Interviewer: This site mixes acidic loops, lysines and exposed hydrophobic side chains, so an antibody must pair charges while covering greasy patches. The target is a DUF3221 domain-containing protein from Paenibacillus: MKPLLLALLIAMAFTTGCTTSSQKAEPQNKEQNNDSEEFRIDEGRIVEKTMRWENTYLVLLIPNLSKEEVMTKTRNQLVEENKEQDIAYYFVDKKLYNTLDIGQQVRVKAELHQLEPYPPIRSAIKLEVLE

The starting Fv, numbered sequentially along each chain, is: VH: EVQLVESGGGLVQPGGSLRLSCAASGFDDDYYQVHWVRQAPGKGLEWVAYINALIGRTSYADSVKGRFTISADTSKNTAYLQMNSLRAEDTAVYYCARIPIANFGAFEYWGQGTLVTVSS VL: DIQMTQSPSSLSASVGDRVTITCRASQSIGDDLAWYQQKPGKAPKLLIYSATRLQSGVPSRFSGSRSGTDFTLTISSLQPEDFATYYCQQYYRIRATFGQGTKVEIK

Folding the sequences together gives this model.
């Protein structure tokens, strides 16, 4: 079935093993207590465009990359070299996805909540191409 | 053709419960983000609840918090609004909608609405 | 919550008139504002998004503008099908809020 529902259910059942983020948090979940805003603002270059689970469109952003780096290195190389940065996938609708290109610098407004594979998956609210 | 269809409205006594459904069809991507908006007879639009089924996030208007629960079954492209402890002021037409979303110009859809009447 | 103050609450106009409806946000929302048209017994219909952008299929007589936290919907030449109620809505926050509505009636 859709990995997302399974991920939600599996994250609740799987909090056992994966990232893992389950271990940072105990039932009181400090993320909710520290949330003074409903969203985050992130910036980065698009390194990958991919479709997951048939109809889930994702773009991978890595902060602080030059366009030349994105155009001359592989996705796996870029992720490995930039592990210390805030690398994440962002879900966008298909219409927006089809307008985006690898190498673009973007600013994304996203929900604070995220799925915790690595790289994590965030849900975009708004995405702006900066050039 | 893209459609959102609400169902499950009806007449219920104060303190009762109803479950509304919003079935989506004709979309070519997964519908993780769903809003419920209501409109009391002769009144304006009031946002009620939101779910992002991708990340498991929900949000509720203060007027319904603790009484209403939004959920989704993305395998059926359907969202639900469980309404408990209903009050006369919950009487309204309930719409499901996809607003706002990333790149709002790509999607804007409302269902036809389903009427909920709470009266003795 | 971000309050959206819409004015006027109603207006009467004739076909061909220029109609202006305003909406003020209680705090900065950038361009995250939409305008909707609603006819009796029908769901709202999106007219304008991102404060100034015309939704596909909406006649060009509709336009939106922004000055700070003040937003305006303009109908340049009112048509018979434009008699309806209009709502502004902020979507800067997930917890969306709507203006009170402006009913445009035939004079």

Designer: Every structure and binding effect here is computed, not measured.

Interviewer: What does heavy-chain D28Y/R57Y do?

Designer: The candidate is less likely to bind, by the model. In CDR-H2, Y57 rests against target H113 but gives up arginine's salt bridge to target E111, a plausible cost. In CDR-H1, Y28 leans on target K94, and the pose shifts. The start remains the working design.

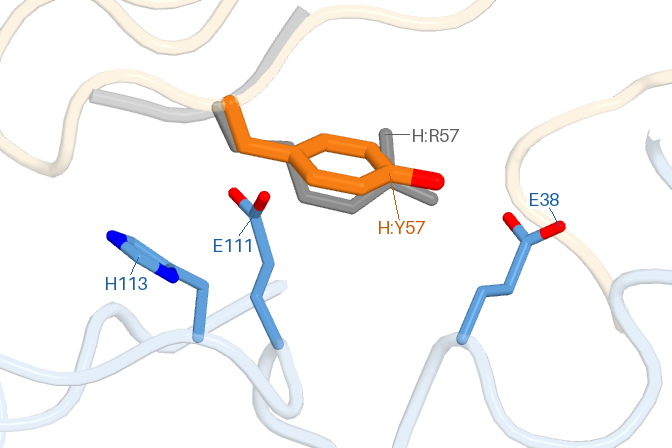
Heavy-chain R57Y near target E111 and H113, with the old side chain gray, the new orange and the target blue. Each close-up shows one of several predicted models, with close polar atoms joined by dashes; the text follows the consensus of the predictions, so the two can differ.

Interviewer: And heavy-chain L54F/I55V with light-chain Y92E?

Designer: Binding becomes more likely, by the model, so all three stay. The larger F54 ring adds target P3 and I121 to leucine's partners, F91 and L115, which may help cover that hydrophobic patch. As the pose shifts, V55 loses target S123. In CDR-L3, E92 loses target F39 but keeps its backbone bond to K109.

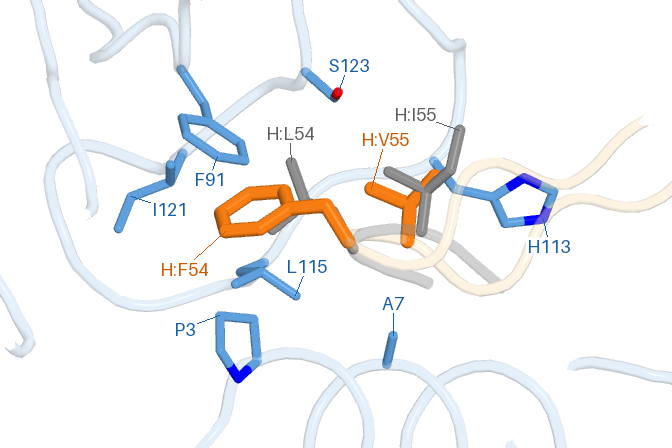
Heavy-chain L54F/I55V with target P3, F91, H113, L115 and I121.

Interviewer: What about heavy-chain D30G/A53L with light-chain I94R?

Designer: The predicted odds hardly move, so the working design stands. R94 gains salt bridges to target E37 and E111, but heavy-chain R57 loses its bridge to E111, and G30 loses aspartate's bridge to target K2. These may cancel out. L53 finds no lasting partner.

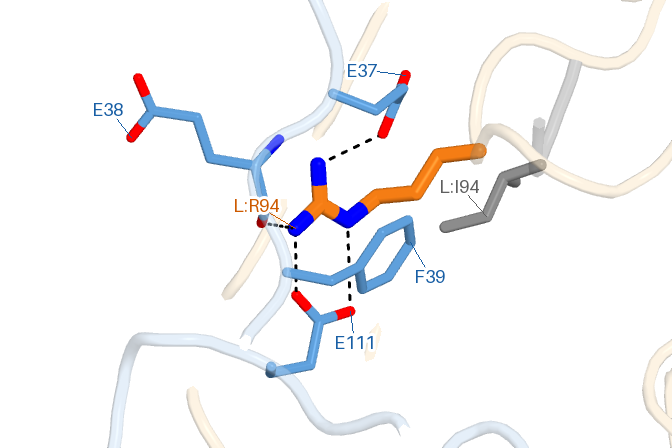
Light-chain I94R with target E37, E38, F39 and E111.

Interviewer: Suppose light-chain I94R comes with heavy-chain I101V/F104Q?

Designer: That candidate is more likely to bind, by the model, and becomes the working design. R94 again bridges target E37 and E111, a natural fit for this acidic region. In CDR-H3, V101 keeps isoleucine's contacts, while Q104 trades packing against target E128 for a hydrogen bond to the L127 backbone. No mutation earns sole credit.

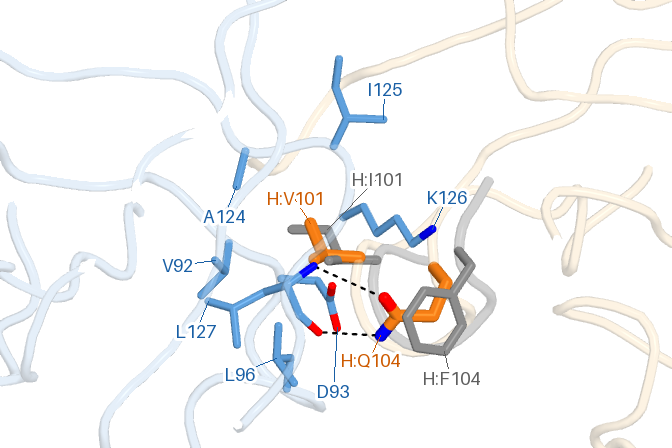
Heavy-chain I101V/F104Q with target V92, L96, I125, K126 and L127.

Interviewer: How does heavy-chain N52H/P100F fare?

Designer: The model makes it far less likely to bind, and it is dropped. H52 still hydrogen-bonds to target S123, and F100 still touches target D93, so these contacts explain little. Replacing proline could loosen CDR-H3, but that is inference.

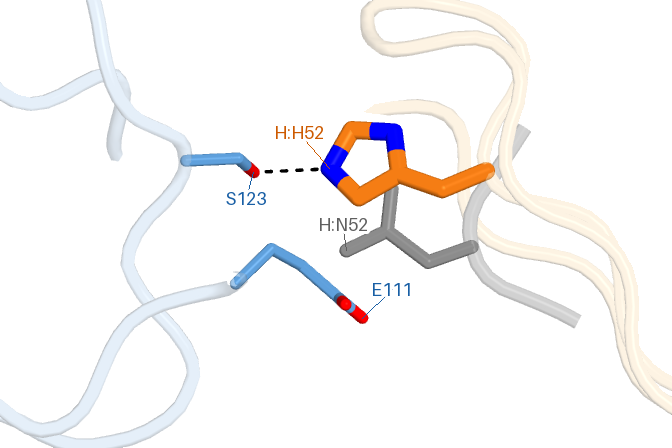
Heavy-chain N52H with target E111 and S123.

Interviewer: And heavy-chain G56L/A102S?

Designer: Both are kept, as predicted binding becomes more likely. S102 retains alanine's backbone bond to target D93 and its packing against K95 and L96, and its hydroxyl adds another bond to D93. That seems useful, since L56 only grazes the target, though the mutations come together.

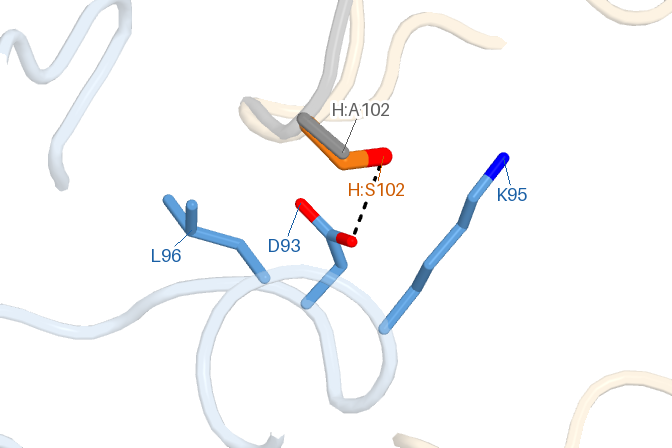
Heavy-chain A102S with target D93, K95 and L96.

Interviewer: What happens with heavy-chain D28Q/Q33F/N52Q/L56M?

Designer: Binding is much less likely, by the model, so none is kept. Q28 reduces a salt bridge with target K94 to a hydrogen bond, F33 loses the bond to the target's A124 backbone, and Q52 loses the one to S123. M56 reaches target E31 in a shifted pose, apparently too little compensation.

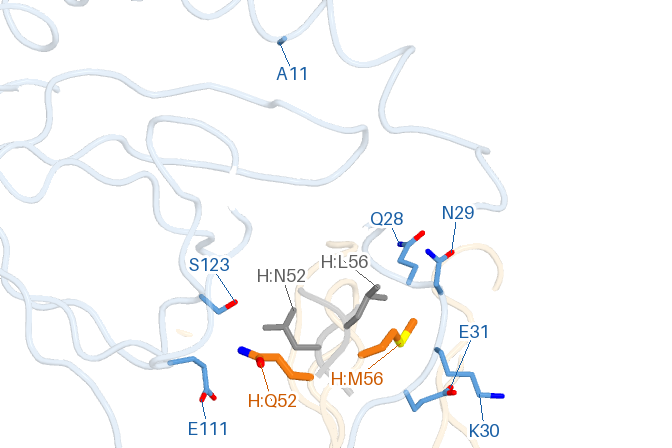
Heavy-chain N52Q/L56M with target E31, E111 and S123.

Interviewer: What of heavy-chain D29L/D30G/V101I/S102A?

Designer: The modelled chance of binding falls sharply, and the working design holds. The pose moves, L29 loses aspartate's hold on target Y57, D93 and K94, and G30 leaves target N55. I101 and A102 both lose their bonds to target D93. Earlier designs accommodate those two residues, so I suspect CDR-H1.

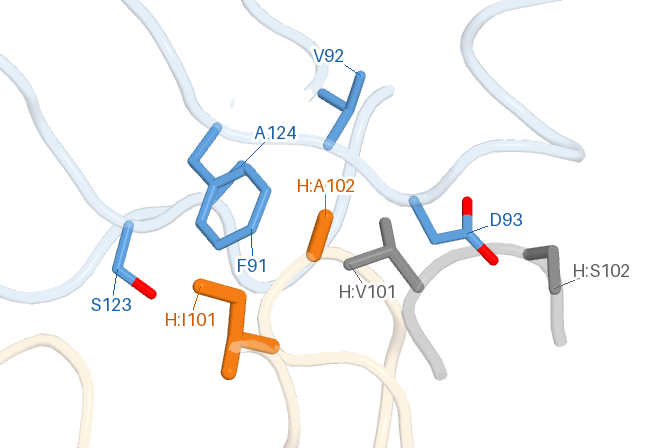
Heavy-chain V101I/S102A near target V92, D93 and A124, with the old binder laid onto the new pose.

Interviewer: And heavy-chain D28E with light-chain R95N?

Designer: It is about as likely to bind, by the model, and is not adopted. E28 preserves the salt bridge to target K94. N95 loses arginine's contacts with target D35 and E37, which suggests those are dispensable.

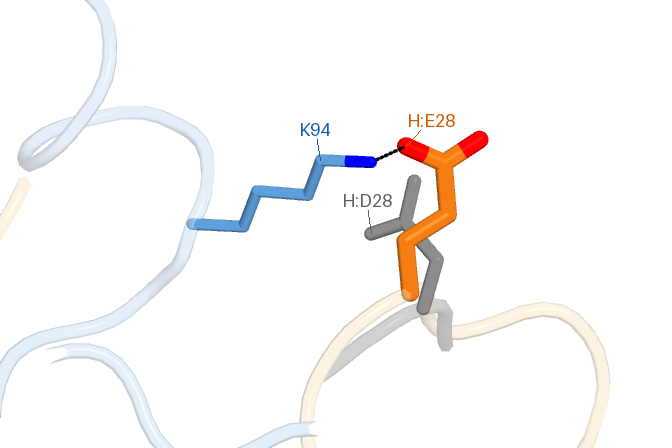
Heavy-chain D28E with target K94.

Interviewer: How about heavy-chain S59Y with light-chain R93I/R95G?

Designer: This one is less likely to bind in the prediction and is set aside. Y59 loses serine's bond to the target's N34 backbone, and both light-chain positions let go of target E37. Several losses along one acidic loop may add up.

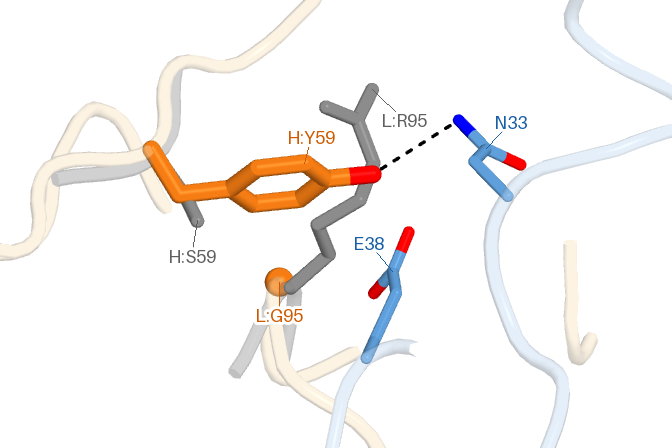
Heavy-chain S59Y and light-chain R95G near target N33 and E38, with the old binder laid onto the new pose.

Interviewer: What comes of heavy-chain Q33R/Q104W with light-chain E92D?

Designer: The model rates binding less likely, so the working design stays. D92 gains a salt bridge to target K109, and R33 and W104 pick up packing. However, backbone bonds to target K109, A124 and L127 disappear, perhaps outweighing the gains.

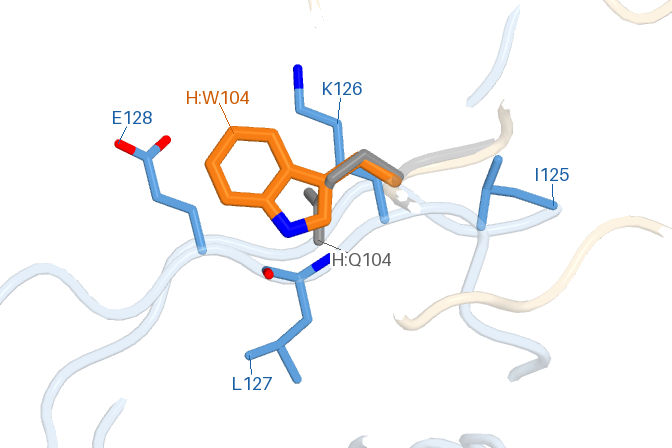
Heavy-chain Q104W with target K126, L127 and E128.

Interviewer: And heavy-chain D30G/Q33R/A53P/I99D?

Designer: It is more likely to bind, by the model, and all four carry forward. Here R33 packs against target I125 while keeping the bond to A124. G30 retains the backbone pairing with target N55, which needs no side chain. P53 only brushes target F14 and D99 has no steady partner, so contacts leave their roles unclear.

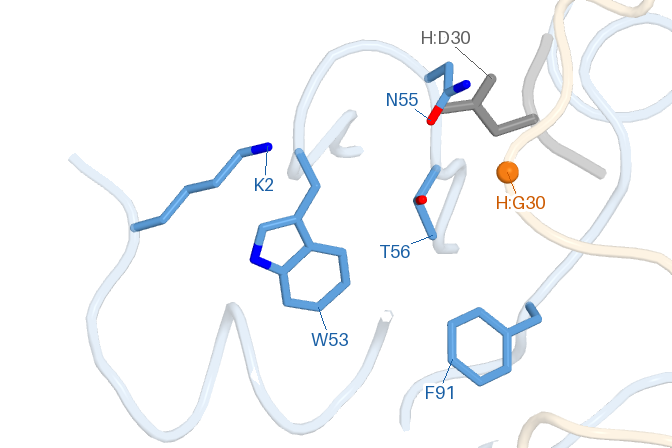
Heavy-chain D30G with target K2, N55 and T56.

Interviewer: What if heavy-chain L56G/V101I/S102A joins light-chain R94I?

Designer: Predicted binding becomes far less likely, and these reversions are discarded. I94 forfeits the salt bridges to target E37 and E111, A102 loses the hydroxyl bond to target D93, and G56 leaves target F14. I101 keeps valine's contacts, so the other three look more responsible.

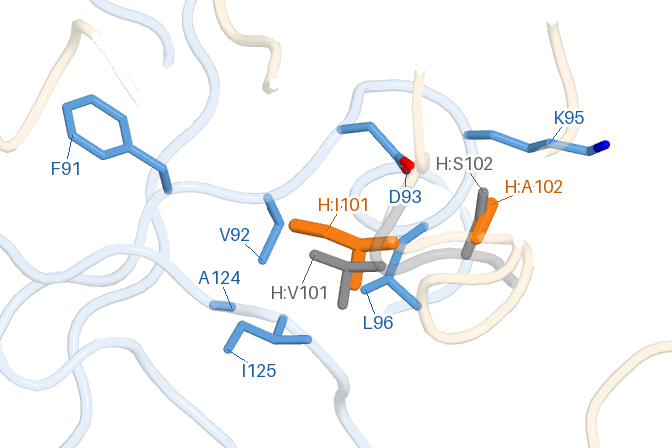
Heavy-chain V101I/S102A with target V92, D93, K95 and L96.

Interviewer: And heavy-chain G30T/P53G/T58S/S102D?

Designer: By the model, this candidate is much less likely to bind, so it goes no further. D102 gains a salt bridge to target K95 but puts negative charge beside target D93, a plausible repulsion. T30 keeps its bond to target N55, while G53 and S58 contribute little contact. The pose also shifts.

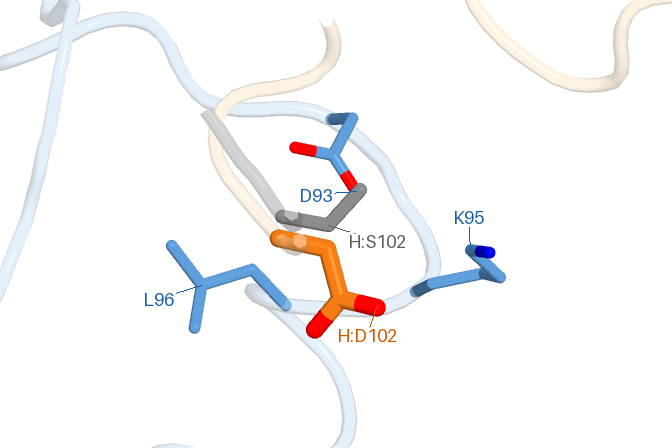
Heavy-chain S102D with target D93, K95 and L96.

Interviewer: What about heavy-chain D29A/G30N with light-chain R93P?

Designer: The computed likelihood of binding drops steeply, leaving the working design in place. A29 loses target D93 and K94, and N30 loses the backbone pairing with target N55. P93 swaps target E37 for F39 and I125. As with D29L, the pose moves, suggesting the aspartate anchors CDR-H1.

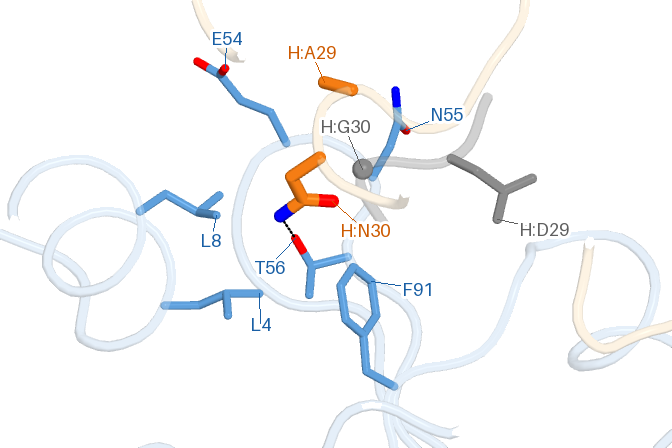
Heavy-chain D29A/G30N near target N55 and T56, with the old binder laid onto the new pose.

Interviewer: And heavy-chain R33L/V101H?

Designer: Binding is far less likely, by the model, so neither stays. L33 gives up target A124 and I125. H101 adds hydrogen bonds to the target backbone but loses K126, and its polar ring may suit the hydrophobic surroundings poorly.

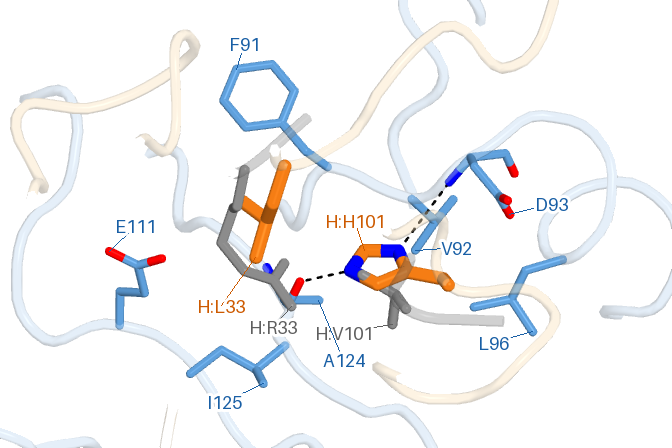
Heavy-chain R33L/V101H with target V92, D93, L96, A124 and I125.

Interviewer: Which design comes out best overall?

Designer: The working design reached with heavy-chain D30G/Q33R/A53P/I99D. The model finds it far more likely to bind than the start and is confident of its interface: VH: EVQLVESGGGLVQPGGSLRLSCAASGFDDGYYRVHWVRQAPGKGLEWVAYINPFVLRTSYADSVKGRFTISADTSKNTAYLQMNSLRAEDTAVYYCARDPVSNQGAFEYWGQGTLVTVSS VL: DIQMTQSPSSLSASVGDRVTITCRASQSIGDDLAWYQQKPGKAPKLLIYSATRLQSGVPSRFSGSRSGTDFTLTISSLQPEDFATYYCQQYERRRATFGQGTKVEIK

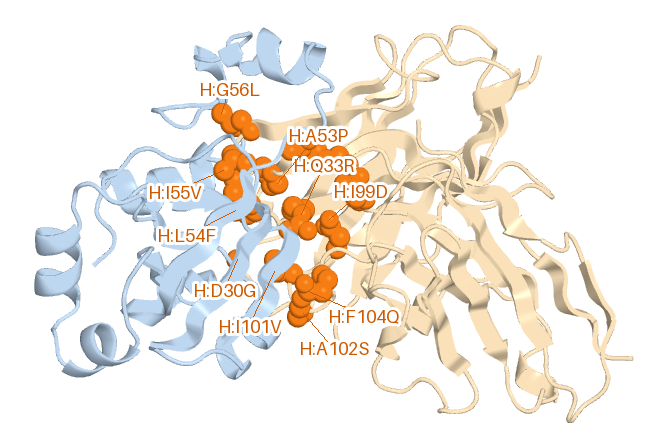
The final complex, with the target pale blue, the binder pale orange and side chains that differ from the start as orange spheres.

Interviewer: So what does this target want?

Designer: In the heavy chain, the predictions favor an acid at 28 for target K94, aspartate at 29, and backbone pairing between 30 and target N55. They favor Y31 against target F91 and V92, arginine at 33 reaching target A124 and I125, and asparagine at 52 for target S123. CDR-H3 does best with a branched hydrophobe at 101 between target L96 and I125, serine at 102 for target D93, and glutamine at 104 for the target's L127 backbone.

In the light chain, they favor D32 against target K109 and K126, and arginine at 94 for target E37 and E111.

They disfavor removing heavy-chain D29, placing an acid at heavy-chain 102, and trading backbone hydrogen bonds for bulk. Because the mutations come in groups, each single preference remains an inference.